# Substitutions in a minibinder against a COQ10 START domain protein

The target is a coenzyme Q-binding protein COQ10 START domain-containing protein from Pseudomonadota, possibly a single domain of it: MPTINKSALVSYDASDMFHIVDDIESYPDFLPWCGAASVANRSADEVQASIEISHSGINKTFTTRNRLQKDKMIEMQLVNGPFKHLHGFWQFKKLGENACKVSLDLEYEFSNKLVGLAIGPVFGQIASSLVDAFCKRADQLYGKK

The starting binder has 92 residues: GLEAELVRIFEDAGFAEEDPPPDHEALAALFGRADDTGNLFFRQRRGPVRARLSVQRGVIFIDAYSPSASTEALLDRLLEAKRRVQAVLRAQ

In silico complex, binder last:
Amino acid sequence: MPTINKSALVSYDASDMFHIVDDIESYPDFLPWCGAASVANRSADEVQASIEISHSGINKTFTTRNRLQKDKMIEMQLVNGPFKHLHGFWQFKKLGENACKVSLDLEYEFSNKLVGLAIGPVFGQIASSLVDAFCKRADQLYGKK
Amino acid sequence: GLEAELVRIFEDAGFAEEDPPPDHEALAALFGRADDTGNLFFRQRRGPVRARLSVQRGVIFIDAYSPSASTEALLDRLLEAKRRVQAVLRAQ
């Protein structure tokens, strides 16, 4: 089962990094692979997120139910998409003033071997790049620190 | 020089420099970050963790083969490494 276990030590507050990751509708603005992103049923502790991958001949949408602990954690569970299952956690550990550790732990399995051969390399690259992508977005929004 | 100082900082933290992984350029392309150069790559001498220093950005990226909570034991060492990196970069 493919897994992603990546972190970054950044000079931004955990709240800022949490906001960037939770600002799902902005994803097409800065993620080149993201064709569309939308949310439904947003509350203080939950949101349903739909993300379209449009990259390298792949056009696939998946939907997750995200459970939120404000400024600390986002748990993602699959609702619909080309997966048998997908489950992950974003964690934002405060390390002092204007510093945090941003982590992504993700595990996934595609619906079948043919789907995995078709989209696996692209999805693996995208998933492996997410921590870095959001750190770059923080630089754009808040300046390098 | 600068790279030697940065490498020593990570050696003090328990890492050794390694060649860039094969997919590094592909991942950089996904972000449109052709200008994010100067990355140094490290592997933990006694453990499964890999690290990447973006010299331009002063950020330490951590890649593990287990849940990211397992890297908490390294956190103090990596934070000290980050502090030292920032001091070296400011001196440039």

The site includes a target strand running through Asn5, Ser7 and Leu9, neighbouring strands bearing Lys93, Leu95 and Lys101, and a helix presenting Asp132, Cys135, Lys136 and Asp139. The binder pairs its fourth strand with the first of these strands and flanks it with its second and third helices.

All structures and binding changes here are computed predictions, not observations. Substitutions always refer to the binder and are made in the working design, the best one so far.

## Design 1: Lys82→Phe

Problem: What happens when an aromatic ring replaces this lysine in helix 3?

Solution: The modelled interface improves, and this becomes the working design. Lysine lies against target Leu9 and Val10 and hydrogen-bonds to Ser11. Phenylalanine gives up that bond but keeps both nonpolar neighbours, which probably suit a ring better than a charged side chain.

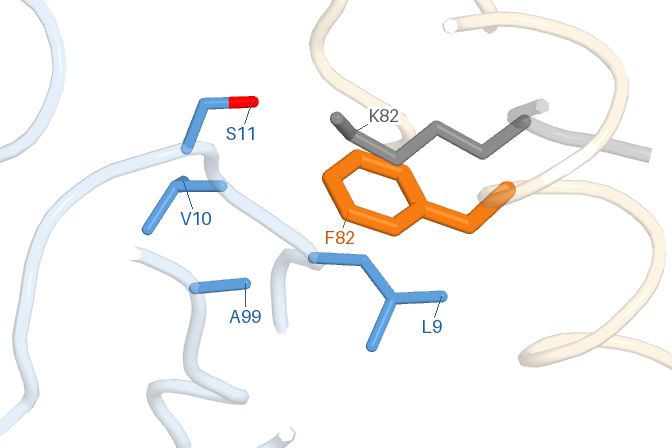
Lys82→Phe, with the old side chain gray, the new one orange, and target Leu9, Val10 and Ser11 blue. Each close-up shows one of several predicted models, with close polar atoms joined by dashes; the text follows the consensus of the predictions, so the two can differ.

## Design 2: Arg33→His/Phe61→Leu

Problem: How do smaller side chains in a loop and in strand 4 fare?

Solution: The pair is predicted to be neutral and is not kept. Histidine trades arginine's salt bridge with target Asp132 for contact with Lys136. Leucine loses target Cys135 but still meets Ala8 and Asp132, perhaps preserving enough of the ring's packing.

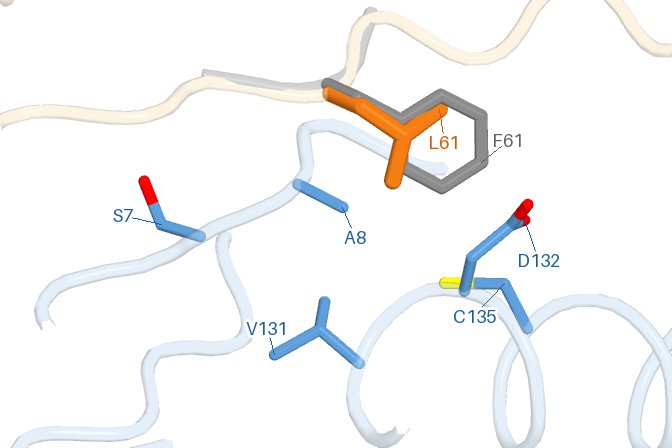
Phe61→Leu beside target Ala8, Asp132 and Cys135.

## Design 3: Leu27→Phe

Problem: Does a larger hydrophobic residue in helix 2 matter?

Solution: Predicted binding is about the same, so leucine stays. It rests against target Gln125, whereas phenylalanine finds no lasting partner, suggesting that this contact contributes little.

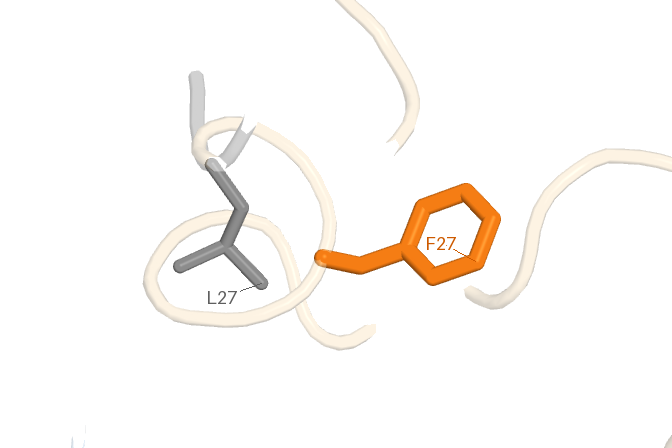
Leu27→Phe, with the old binder overlaid on the new pose and no target residue near enough to draw.

## Design 4: Gly32→Ala/Arg33→His

Problem: What follows from changing two adjacent loop residues?

Solution: The modelled interface holds level, and the working design stands. Glycine's backbone hydrogen bond to target Lys136 and arginine's salt bridge to Asp132 disappear, while histidine only grazes Lys136. Both bonds seem dispensable, perhaps because water competes for these groups.

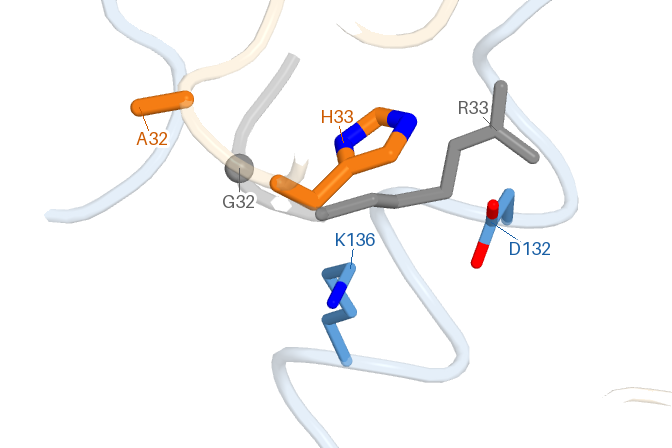
Gly32→Ala/Arg33→His near target Asp132 and Lys136.

## Design 5: Phe61→Asn/Leu78→Trp

Problem: How does a polar residue in strand 4 combine with extra bulk in helix 3?

Solution: Predicted binding is much weaker, and both are dropped. Phenylalanine sits against target Ala8, Asp132 and Cys135, a patch that asparagine scarcely reaches. Tryptophan meets target Leu9 more fully than leucine does. Lost nonpolar packing at 61 is a plausible cause, though tryptophan may share the blame.

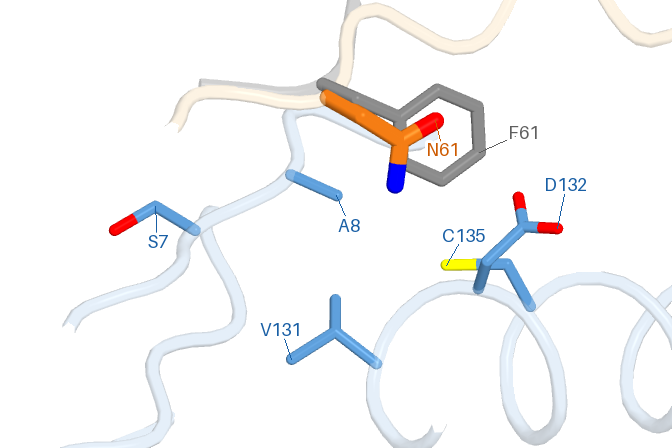
Phe61→Asn among target Ala8, Val131, Asp132 and Cys135.

## Design 6: Ala64→Gln

Problem: What does a longer, polar side chain do here in strand 4?

Solution: It is predicted to be neutral, and alanine remains. Either residue hydrogen-bonds to target Asn5 backbone to backbone, an interaction that does not use the side chain.

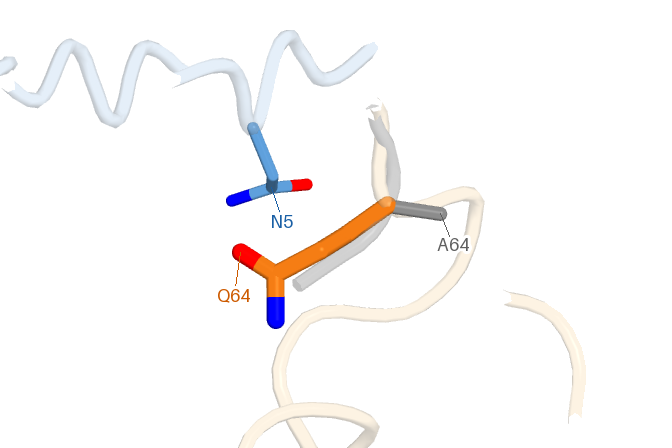
Ala64→Gln opposite target Asn5.

## Design 7: Phe61→Asn/Ala64→Asn

Problem: What if strand 4 takes two asparagines?

Solution: The modelled interface deteriorates, so neither is retained. Binder Asn64 preserves the backbone bond to target Asn5, but binder Asn61 only skims the surface that phenylalanine covers. Position 61 is again the likelier cause.

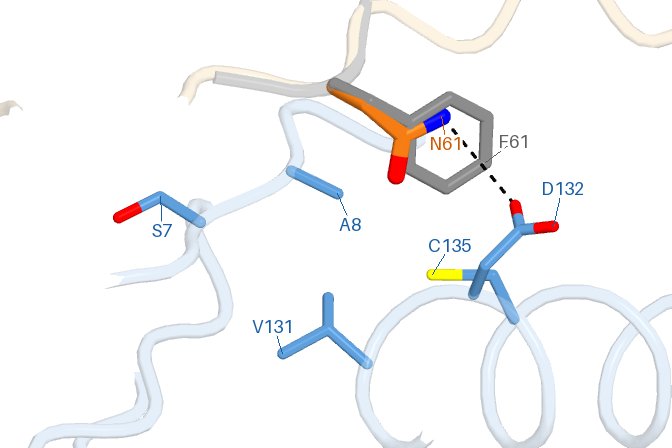
Phe61→Asn facing target Ser7, Ala8, Val131 and Asp132.

## Design 8: Asp35→Leu/Ile60→Gln

Problem: How does the binder respond when a loop loses a charge and strand 4 gains an amide?

Solution: The pair is predicted to be strongly deleterious and is discarded. Beforehand, aspartate forms a salt bridge with target Lys136, and isoleucine engages target Leu9 through both backbone and side chain. The variant cannot be placed reliably, so its contacts are unknown and neither substitution can be singled out.

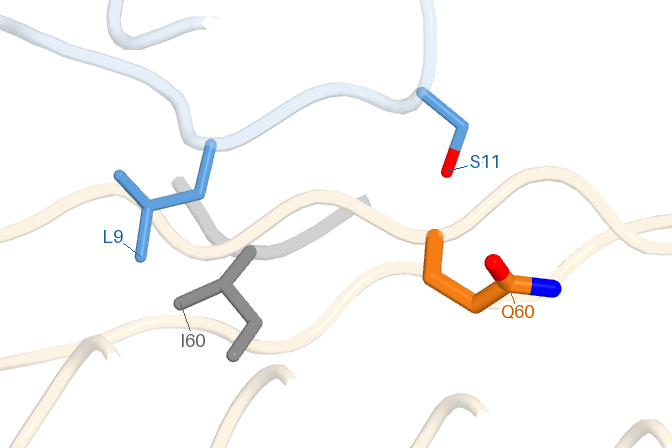
Ile60→Gln near target Leu9 and Ser11, with the variant superimposed on the earlier pose.

## Design 9: Phe61→Trp/Tyr65→Ser

Problem: What comes of enlarging a ring in strand 4 and removing one from the following loop?

Solution: Predicted binding is far weaker, leaving the working design in place. Tryptophan keeps phenylalanine's partners, adds target Val131 and hydrogen-bonds to Asp132, while binder Arg57 loses its salt bridge to that aspartate. Serine loses tyrosine's faint contact with target Asn5. The larger ring may crowd the site, but the contacts do not clearly explain so large a decline.

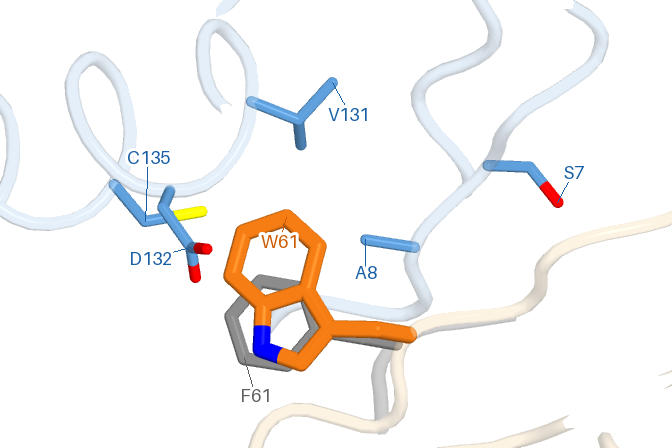
Phe61→Trp beside target Ala8, Val131, Asp132 and Cys135.

## Design 10: Glu72→Lys

Problem: What does reversing a charge in helix 3 do?

Solution: Predicted binding hardly changes, and glutamate is retained. Neither residue holds a steady target contact in this comparison, which may explain the indifference.

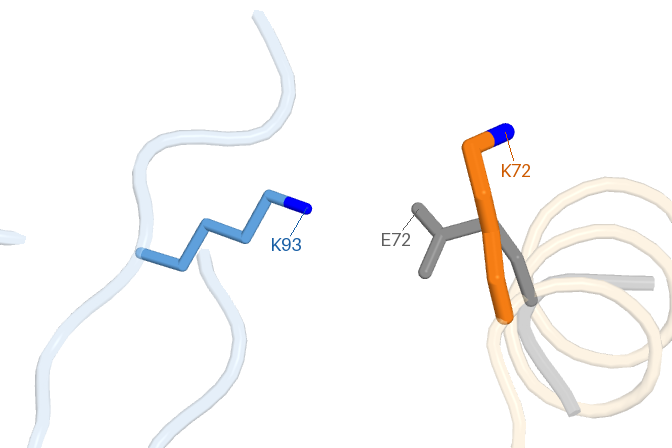
Glu72→Lys with target Lys93.

## Design 11: Ile62→Lys

Problem: How does a positive charge fare midway along strand 4?

Solution: The substitution is predicted to be deleterious and is set aside. The backbone bond to target Ser7 survives, but the side chain leaves Leu9 for Ser7 and comes close to target Lys101. Lost hydrophobic contact and charge repulsion probably both contribute. Binder Gln86 also loses its hydrogen bond to target Ser11.

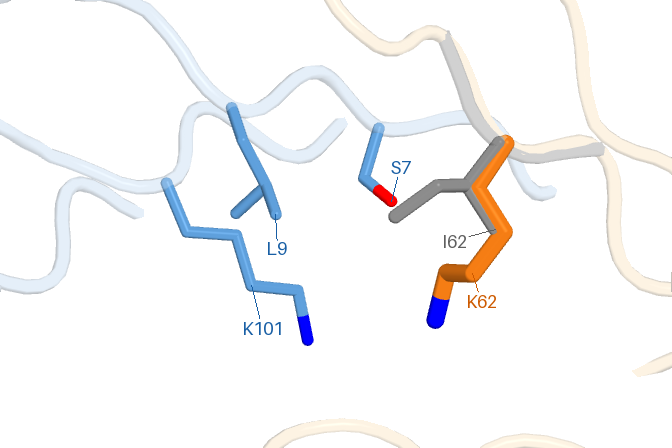
Ile62→Lys among target Ser7, Leu9 and Lys101.

## Design 12: Tyr65→Pro/Leu79→Val

Problem: What results from a proline after strand 4 and a shorter side chain in helix 3?

Solution: Predicted binding is stronger, and both enter the working design. Valine keeps leucine's contact with target Leu95. Proline, like tyrosine, brushes target Asn5, and it also just reaches Thr3. Such similar contacts explain little. Proline may stiffen the loop, but its effect cannot be separated from valine's.

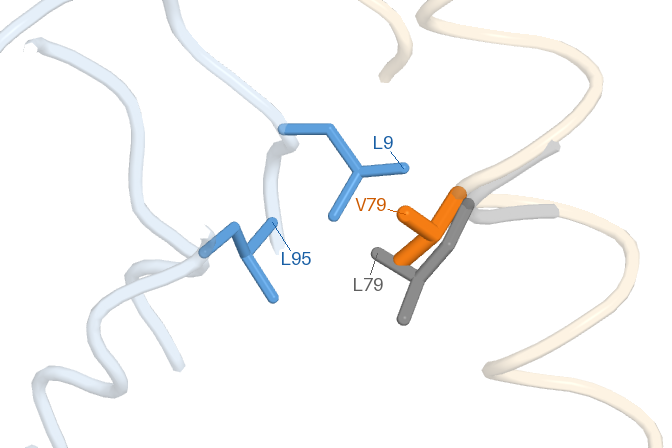
Leu79→Val next to target Leu9 and Leu95.

## Design 13: Arg57→Lys/Asp63→Glu

Problem: Do charge-preserving swaps in a loop and in strand 4 make a difference?

Solution: Together they are predicted to be neutral and are not adopted. Of arginine's salt bridges to target Asp132 and Asp139, lysine keeps the latter. Glutamate still lies against target Lys6 but lacks aspartate's salt bridge to it. The lost pairings appear nonessential.

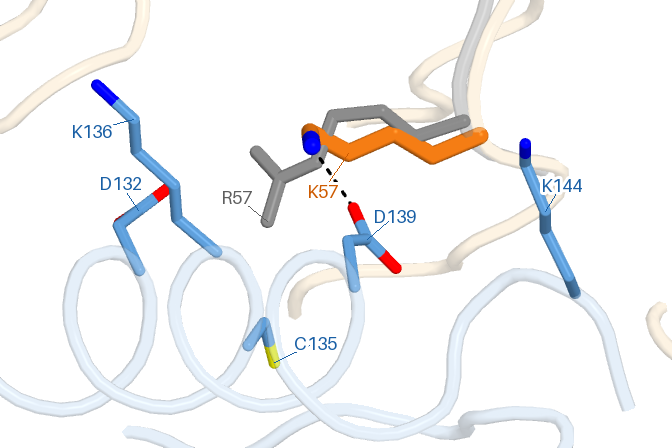
Arg57→Lys near target Asp132, Lys136 and Asp139.

## Design 14: Gln56→Leu/Ile60→Phe

Problem: What about a nonpolar loop residue together with another ring in strand 4?

Solution: The modelled interface deteriorates, and the pair is left behind. Position 56 has no stable target partner either way, while phenylalanine keeps isoleucine's backbone bond and packing with target Leu9. The contacts leave the result unexplained, though branched isoleucine may fit this strand better.

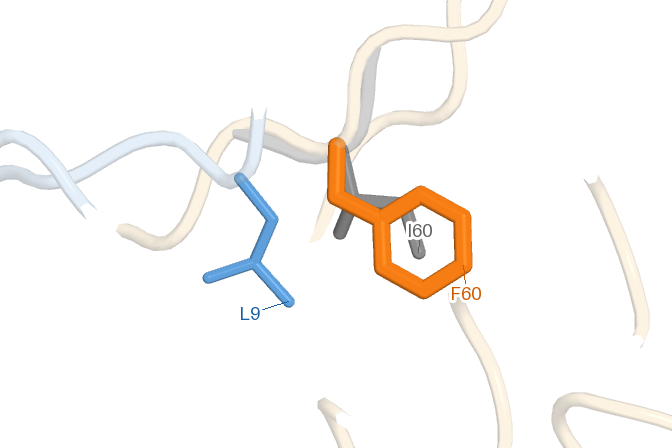
Ile60→Phe against target Leu9.

## Design 15: Glu72→Lys/Phe82→Leu

Problem: What happens when helix 3 both reverses a charge and exchanges a ring for leucine?

Solution: Much weaker binding is predicted, so neither goes forward. Leucine keeps target Leu9 but loses Val10. In the current working design, binder Glu72 forms a salt bridge with target Lys93, which lysine cannot make. Its earlier neutrality therefore may not carry over, and either substitution could matter.

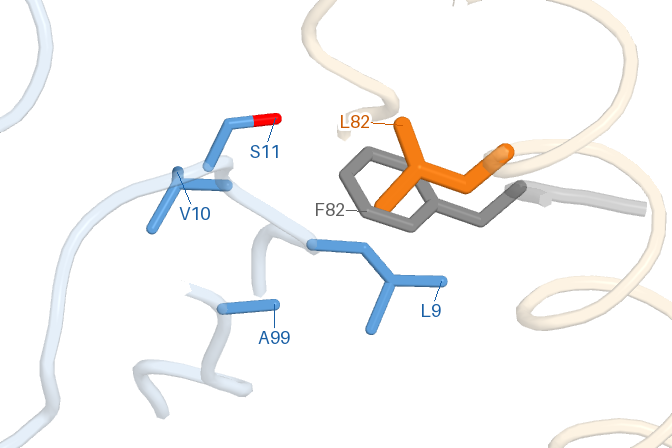
Phe82→Leu beside target Leu9, Val10 and Ser11.

## Design 16: Arg57→Ser

Problem: What if this loop position becomes small and uncharged?

Solution: The change is predicted to be neutral, and arginine stays. Serine forfeits the salt bridges to target Asp132 and Asp139. New packing elsewhere, including binder Phe61 against target Val131, may compensate, or the bridges may simply be worth little.

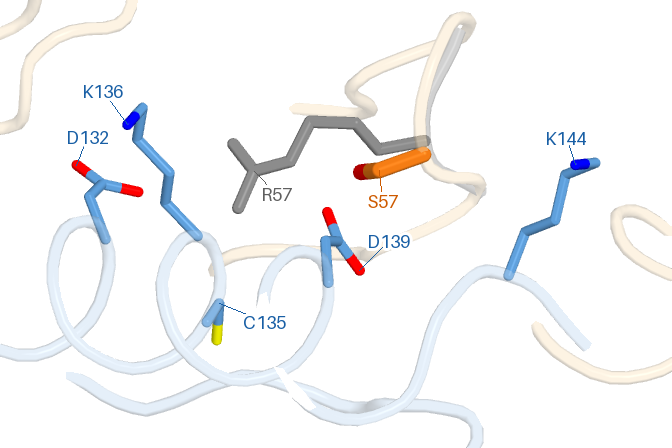
Arg57→Ser near target Asp132 and Asp139.

## Design 17: Phe31→Ala/Arg33→Ala

Problem: How do two alanines fare where helix 2 runs into a loop?

Solution: The pair is predicted to be beneficial and joins the working design. Position 31 shifts from target Trp33 to Asp132 and Ala133, and binder position 33 gives up its salt bridge with Asp132. Binder Leu30 now reaches target Trp33, and binder Leu27 reaches target Ser128. Less bulk may let the helices settle together, though neither alanine is tested alone.

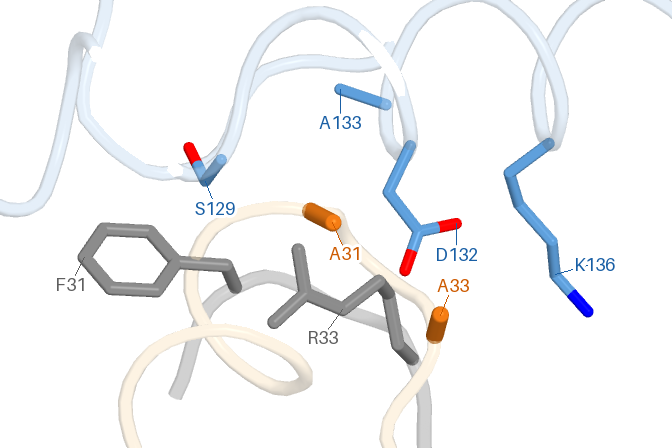
Phe31→Ala/Arg33→Ala near target Ser129, Asp132, Ala133 and Lys136, with the old binder overlaid on the new pose.

## The final design

Design 17 ranks best overall, carrying Phe31→Ala/Arg33→Ala/Tyr65→Pro/Leu79→Val/Lys82→Phe. Its interface is modelled with confidence, and its predicted binding is far stronger than the starting binder's.

Its sequence is: GLEAELVRIFEDAGFAEEDPPPDHEALAALAGAADDTGNLFFRQRRGPVRARLSVQRGVIFIDAPSPSASTEALLDRLVEAFRRVQAVLRAQ

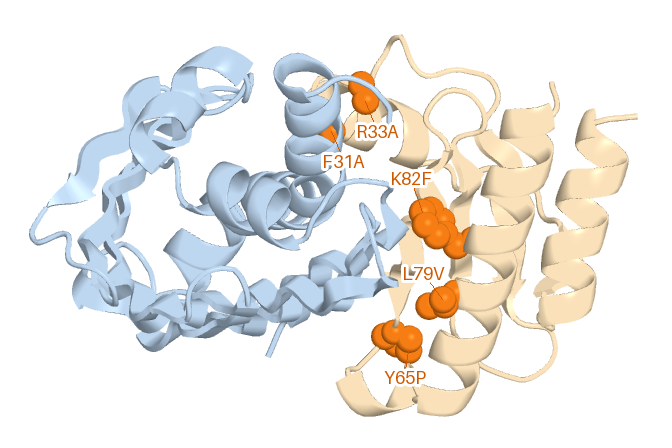
The final complex, with the target pale blue, the binder pale orange and the substituted side chains as orange spheres.

## What this target wants from a binder

The predictions favor a binder strand whose positions 60, 62 and 64 pair with the backbone of target Leu9, Ser7 and Asn5, surrounded by well-fitted nonpolar side chains. Isoleucines at 60 and 62 cover target Leu9. Phenylalanine at 61 reaches the target helix, with leucine apparently tolerated. Phenylalanine at 82, over target Leu9 and Val10, is the only gain traced to a single substitution.

Around this core, the models favor alanines at 31 and 33, alongside leucines at 27 and 30, and proline at 65 with valine at 79, each supported only as a pair. Salt bridges from binder positions 33, 57 and 63 look expendable.

Lysine at 62 is best avoided. On the less certain evidence of paired substitutions, so are asparagine or tryptophan at 61, glutamine or phenylalanine at 60, and leucine at 82 combined with lysine at 72.